# A nanobody against a Bacteroidota toxin

The starting design was a 119-residue nanobody (VHH) modelled against a toxin from Bacteroidota, possibly a single domain of it.

Target: MATKDEVESFLAELHAKLKIRDVIYKPRGKNQQTLLDLEITSLQRTKEIESLTVSDYSEGPLDEILDKGTDMWVFGINIKGKEVYIKLSKGIPDGPVICHSFHVAEHKMKYPFKK

Starting binder: QVQLQESGGGLVQAGGSLRLSCAASGTIFKVKLSGWYRQAPGKQREWVAGINILGEIDYADFVKGRFTISRDNAKNTVFLQMNSLKPEDTAVYYCNRELSSGGKYLGPWGKGTQVTVSS

The predicted pose of the binder on its target:
Amino acid sequence: MATKDEVESFLAELHAKLKIRDVIYKPRGKNQQTLLDLEITSLQRTKEIESLTVSDYSEGPLDEILDKGTDMWVFGINIKGKEVYIKLSKGIPDGPVICHSFHVAEHKMKYPFKK
Amino acid sequence: QVQLQESGGGLVQAGGSLRLSCAASGTIFKVKLSGWYRQAPGKQREWVAGINILGEIDYADFVKGRFTISRDNAKNTVFLQMNSLKPEDTAVYYCNRELSSGGKYLGPWGKGTQVTVSS
């Protein structure tokens, strides 16, 4: 569980990086099926990531076994009445942001900093 | 605008193989994620396999070990090698390439190519 300040710091770094770098999307079926089911474009997916706030934070950093030392952070948003699970990492320095997950949540999510 | 052309489908006996191709025409600047999808009559379109710009690959569980996605970036073409085909693989197969141009939902889609697997 991160503090609010740690989430703010992560998002500030994420947003700064997104101004100059692309997002790399993992080729996972739940992610692509969610775009089909919700009828949203890949551009809209990117815009949702760019618009994440501290209130959207759910969990992290996660110590997942690998991708080269960048922790994974979990956010949730509502799109067309569905709760969408988003898992991101900043990636390596000077590299793209990595979106590991973007799919309808399988379990109800918690939002520690949502008012 | 990008146009997609799927080809390589047909009628094949169970246990057989087919190789699908997806050629893209038009101006292509960024291909972030390419994928194969399928739709059987009366069912929703479902994801089959994907490959991203880094070459990372994943498959739906129901095709793992039987299907292989690959690409030729010089020809803007993505392939799906389909081995050990089963009657339940019968569907229209579509490819999709996530490009900077978008619509209201995941697109653009080609016409697809019919795969029919007889028992």

Numbering runs sequentially along each chain, without an antibody scheme. All structures and outcomes here came from computational prediction, with no assay behind them.

The binder's CDR1 and CDR2 lay along the target's strand and loop from Asp22 to Pro27. Binder framework residues Tyr37, Arg45, Trp47 and Trp109 met the helix carrying target Gln32, Gln33 and Leu36, while CDR3 reached target Ser42 and Arg45. Each candidate was compared with the parent sequence, meaning the best design up to that point.

## Charged contacts across the CDRs

The predicted effect of p.Glu98Ile was weaker binding. In CDR3, binder Glu98 had formed a salt bridge with target Arg45 and a hydrogen bond to target Gln32. Isoleucine could make neither and kept only the packing against target Ser42, which suggested that this polar site needed the carboxylate.

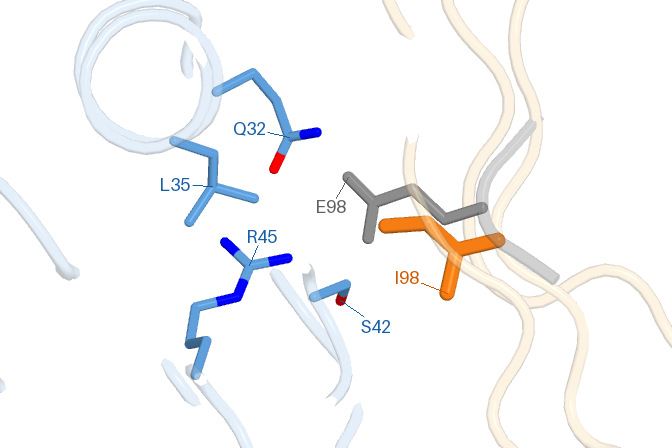
The p.Glu98Ile site with target Gln32, Ser42 and Arg45, showing the old side chain in gray, the new one in orange and target residues in blue. The close-ups each come from a single predicted structure, whose polar contacts are dashed; the description keeps to bonds found in a majority of the models.

With p.Lys30Arg, predicted binding was about the same. Arginine kept the positive charge at this CDR1 position but only grazed target Asp22, with which lysine had formed a salt bridge. That bridge apparently contributed little.

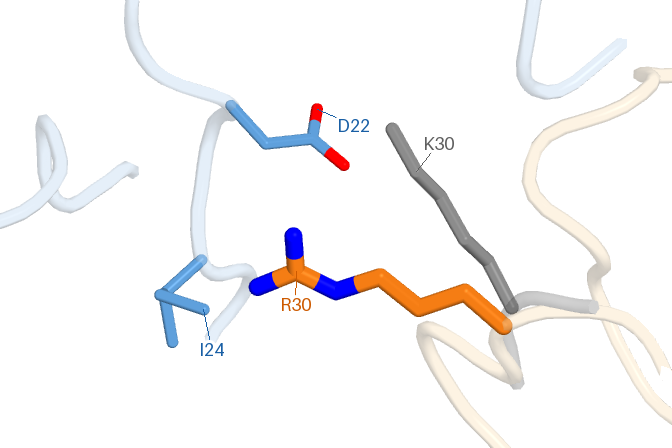
The p.Lys30Arg mutation beside target Asp22 and Ile24.

Given p.Glu56Ser, the binder was expected to bind equally well. The short, neutral serine in CDR2 gave up glutamate's salt bridge to target Lys26 and most of its packing on target Lys26 and Pro27. Binder Lys32, Asn52 and Ile53 gained contact with target Ile24, perhaps compensating.

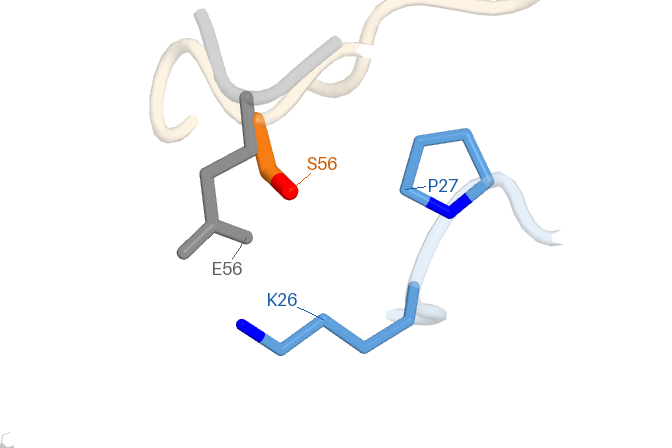
The p.Glu56Ser mutation with target Lys26 and Pro27.

## CDR2 and the Pro27 loop

Against the parent sequence, p.Gly50Phe was predicted to bind worse. Glycine at the base of CDR2 had only brushed target Pro27, whereas the ring pressed on target Gln32. Binder Tyr37 moved its hydrogen bond from that residue's side chain to its backbone, and binder Trp47 lost its packing on target Arg28 and Gln32. The added bulk seemed to disturb its neighbours.

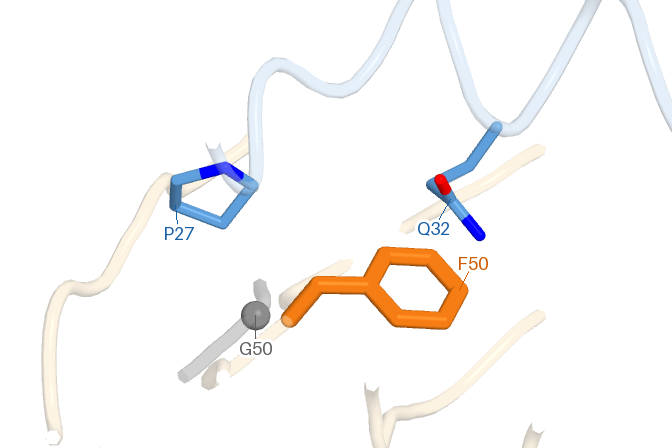
The p.Gly50Phe mutation near target Pro27 and Gln32.

The pair p.Glu56Asp + p.Tyr105Leu helped predicted binding and became the parent sequence. Aspartate kept the salt bridge to target Lys26 and the packing on target Pro27 with a shorter side chain. In CDR3, leucine left tyrosine's contact with target Glu39 and lay loosely near target Thr41 and Ser42. Binder Glu98 gained a hydrogen bond to target Ser42, and binder Lys32 and Ile53 settled against target Ile24. Neither mutation could be credited alone.

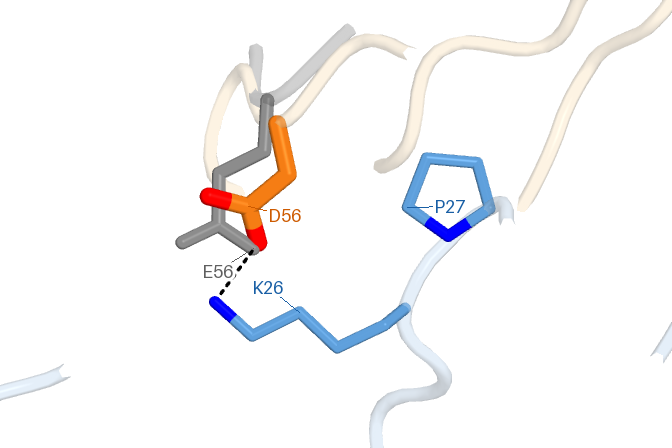
The p.Glu56Asp mutation with target Lys26 and Pro27.

The predicted result of p.Gly50Leu + p.Asp56Gln + p.Gly103Pro + p.Lys104Tyr was weaker binding. Binder Leu50 pushed against target Pro27, Arg28 and Gln32, while binder Trp47 lost hold of Pro27 and Arg28. Neutral Gln56 lost the bridge to target Lys26, and the new CDR3 residues only skimmed the target around Thr41. Crowding at position 50 was a plausible cause, though it was not isolated.

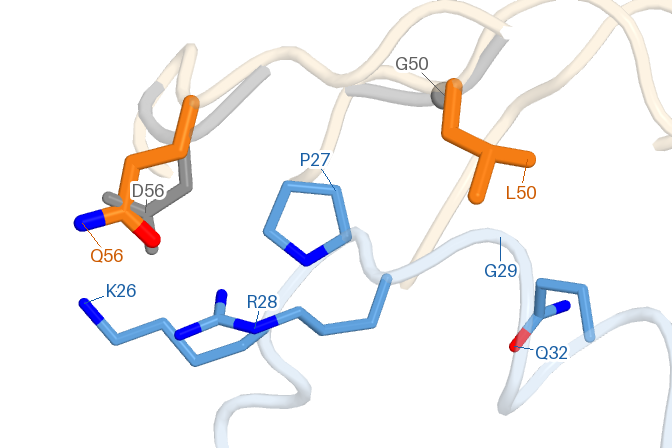
The p.Asp56Gln + p.Gly50Leu mutations along target Lys26 to Gly29 and Gln32.

For p.Leu33Pro, the prediction was far worse binding. Binder Leu33 in CDR1 had rested on target Pro27, and the mutant could not be placed reliably on the target. Proline removes a backbone hydrogen-bond donor and restricts the chain, so it may have distorted CDR1.

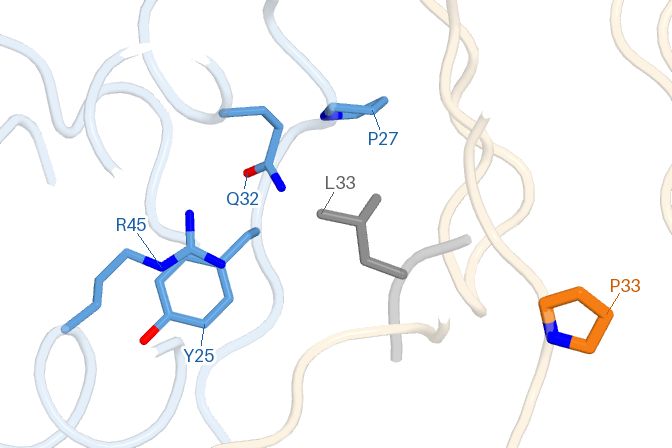
The p.Leu33Pro variant laid onto the earlier design's pose, with target Tyr25, Pro27, Gln32 and Arg45.

With p.Asp58Tyr + p.Leu106Ile, the binder was expected to bind much worse. Tyrosine in CDR2 extended aspartate's contact with target Pro27 to Lys26 and Arg28, while binder Asp56 lost its packing on Pro27. In CDR3, position 106 shifted from near target Ser42 onto target Leu35 and Leu36. Broader packing was not enough, possibly because an acid had been removed beside a basic loop.

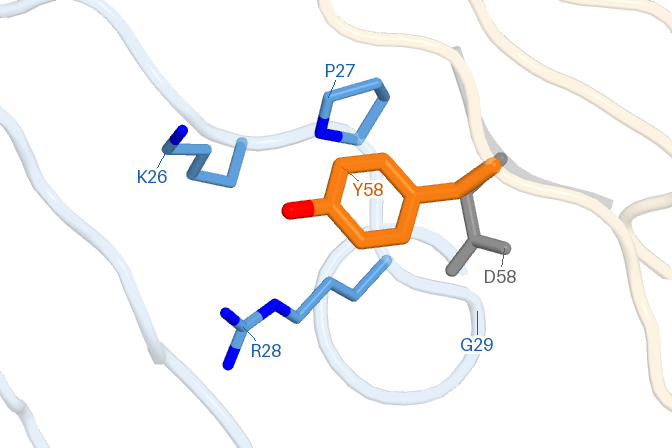
The p.Asp58Tyr mutation over target Lys26, Pro27, Arg28 and Gly29.

Compared with the parent sequence, p.Gly50Val was judged far worse in predicted binding. Valine sat on target Pro27, but binder Trp47 lost target Pro27 and Arg28, and binder Lys32 lost target Ile24. Even a modest side chain seemed to displace Trp47, suggesting that glycine served by leaving room.

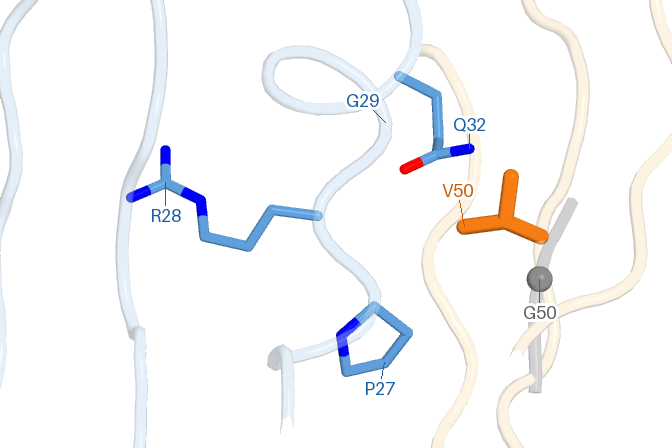
The p.Gly50Val mutation with target Pro27, Arg28, Gly29 and Gln32.

## CDR3 around Thr41 and Ser42

The combination p.Ile57Val + p.Ser100Tyr + p.Leu105Pro + p.Leu106Phe hurt predicted binding. Binder Pro105 and Phe106 moved from near target Thr41 and Ser42 onto target Glu39 and the Leu35 and Leu36 patch, respectively. Position 57 still only grazed target Pro27, and position 100 still had no lasting contact. These contacts did not explain the loss.

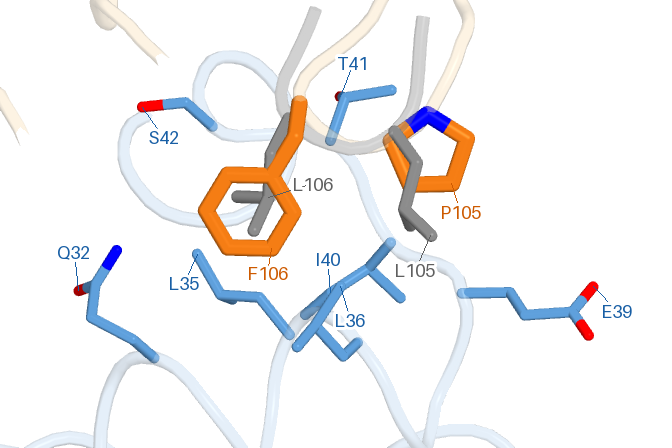
The p.Leu105Pro + p.Leu106Phe mutations with target Leu35, Leu36 and Glu39 to Ser42.

The computed effect of p.Leu105Gln was neither stronger nor weaker binding. Glutamine lay against target Thr41, where leucine had made only glancing contact. The position appeared to accept polar and nonpolar side chains alike, and the parent sequence kept leucine.

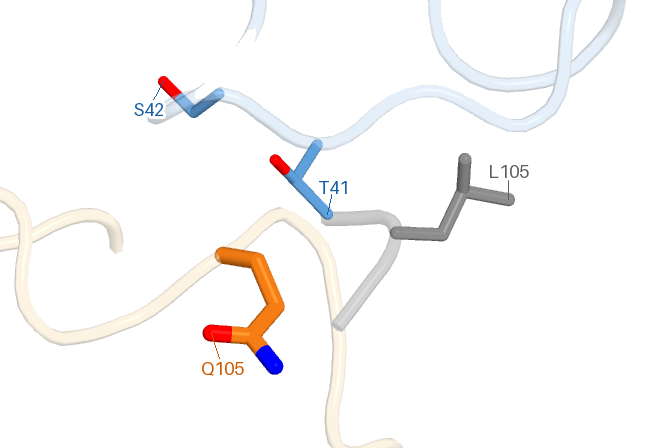
The p.Leu105Gln mutation beside target Thr41 and Ser42, with the old binder laid onto the new pose.

## CDR1 and CDR2 on the Ile24 strand

The p.Lys32Leu candidate was predicted to bind better and was carried forward. Both side chains at this CDR1 position touched target Asp22 and Ile24, so the partners did not change. Leucine probably offered Ile24 a better nonpolar surface, without a charged group that needed to stay solvated.

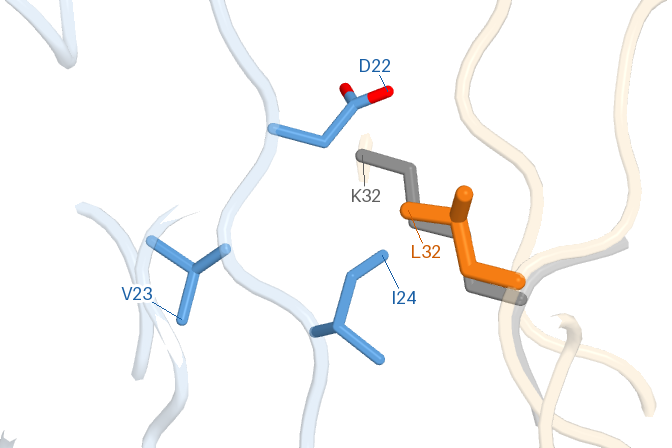
The p.Lys32Leu mutation against target Asp22, Val23 and Ile24.

With p.Leu32Phe + p.Asp56Ser + p.Ile57Val + p.Asp58Glu, binding was expected to be far worse. Binder Phe32 kept leucine's partners, Val57 remained peripheral, and the longer Glu58 reached target Arg28. Binder Ser56 lost the bridge to target Lys26, while binder Asn52 came off target Ile24 and Trp47 came off target Pro27. Serine at 56 had been tolerated earlier, and no single cause could be assigned.

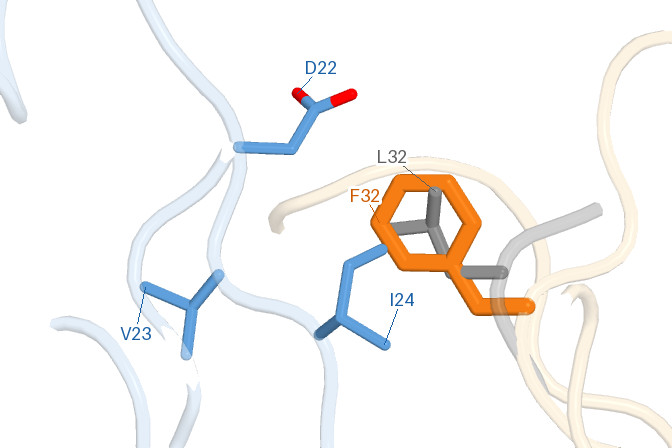
The p.Leu32Phe mutation with target Asp22, Val23 and Ile24.

Set against the parent sequence, p.Asn52Phe + p.Ile57Ala + p.Glu98Thr + p.Lys104Thr was predicted to bind far worse. No dependable complex emerged. The mutations removed the side chain of binder Asn52, which had hydrogen-bonded to the backbone of target Tyr25, and the acid of binder Glu98, which had engaged target Ser42 and Arg45. Those losses probably mattered more than the changes at the lightly engaged positions 57 and 104.

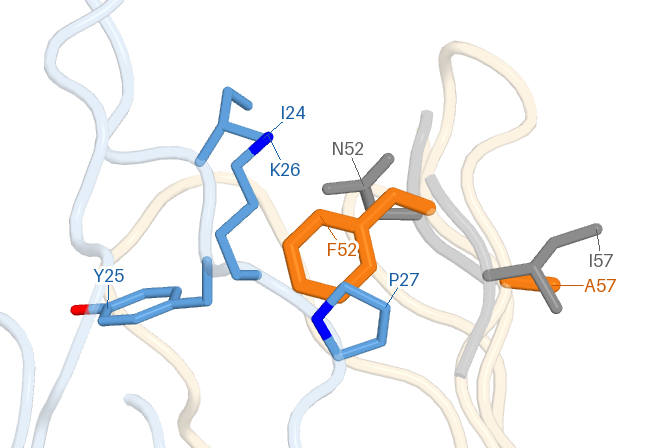
The p.Asn52Phe + p.Ile57Ala mutations laid onto the earlier design's pose, with target Ile24 to Pro27.

## The Ser42 helix and the centre of the interface

Together, p.Ile28Ser + p.Leu99Val + p.Ser100Thr + p.Gly107Asp improved predicted binding and became the parent sequence. In CDR3, binder Gly107 had made no lasting contact, whereas aspartate packed against target Ser42 and hydrogen-bonded to its side chain and backbone. Carboxylates often suit the start of a helix in this way. Binder positions 28 and 99 stayed clear of the target and position 100 still grazed target Asp22, while binder Asp58 gained target Arg28. Asp107 was the likeliest contributor but was never tested alone.

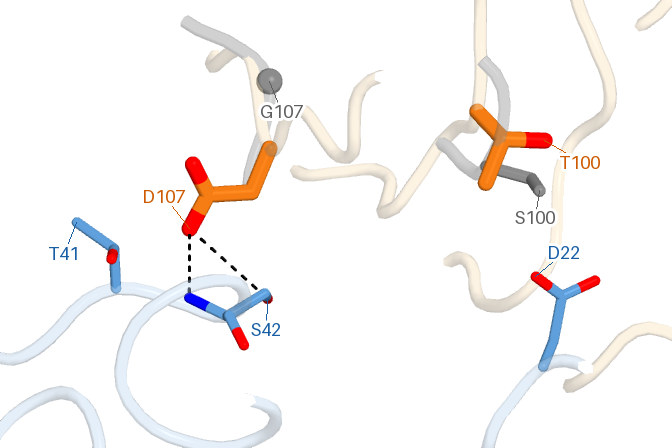
The p.Gly107Asp + p.Ser100Thr mutations with target Asp22, Thr41 and Ser42.

The expected effect of p.Leu33Tyr + p.Gly50Ser + p.Asp56Ser + p.Asp107Thr was much weaker binding. Binder Tyr33 traded leucine's contact with target Pro27 for packing and a hydrogen bond at target Gln32, and binder Ser50 moved against Pro27. Binder Ser56 lost the bridge to target Lys26, and Thr107 lost the hydrogen bonds to target Ser42. Filling position 50 and removing the acids could each have contributed.

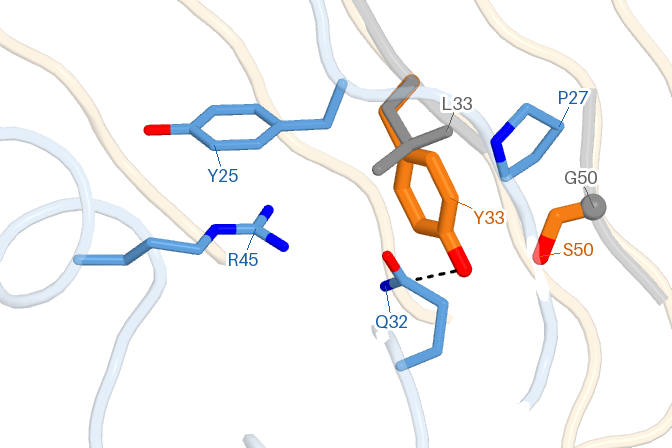
The p.Leu33Tyr + p.Gly50Ser mutations with target Tyr25, Pro27, Gln32 and Arg45.

## The resulting design

The best design carried p.Ile28Ser + p.Lys32Leu + p.Glu56Asp + p.Leu99Val + p.Ser100Thr + p.Tyr105Leu + p.Gly107Asp. Its interface was modelled with confidence, and its predicted binding was far better than that of the starting design.

Final binder: QVQLQESGGGLVQAGGSLRLSCAASGTSFKVLLSGWYRQAPGKQREWVAGINILGDIDYADFVKGRFTISRDNAKNTVFLQMNSLKPEDTAVYYCNREVTSGGKLLDPWGKGTQVTVSS

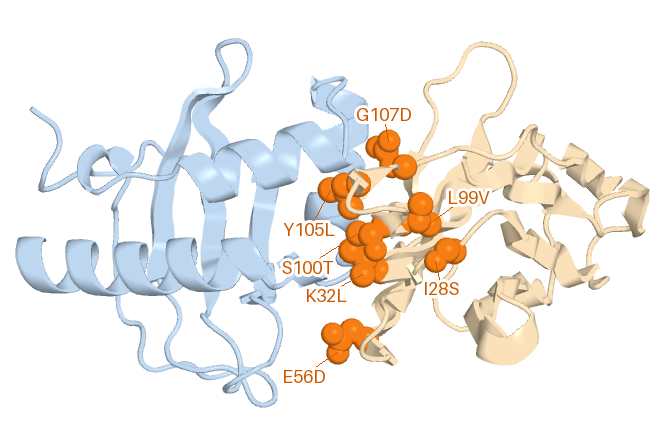
The whole final complex, with the target in pale blue, the binder in pale orange and the side chains that differ from the start as orange spheres.

## What the target wanted

The predictions favoured acids facing target Ser42 and Arg45, most clearly at binder Glu98 and, on less direct evidence, at Asp107. Along target Ile24 and Pro27 they favoured aliphatic packing from binder Leu32 and Leu33, with Ile53 and Leu54 alongside and Asn52 bonding to the strand's backbone. Binder Asp56 and Asp58 suited the basic loop at target Lys26 and Arg28, although the bridge from position 56 was dispensable in one candidate. Binder Tyr37, Arg45, Trp47 and Trp109 held the target's Gln32 helix and were never mutated.

The predictions went against every replacement tried for binder Gly50, against proline at 33 and against removing the acid at 98. Candidates that added aromatic bulk in CDR2 also fared worse, even when they gained contacts. Arginine at binder position 30 and glutamine at 105 were tolerated, with no predicted gain.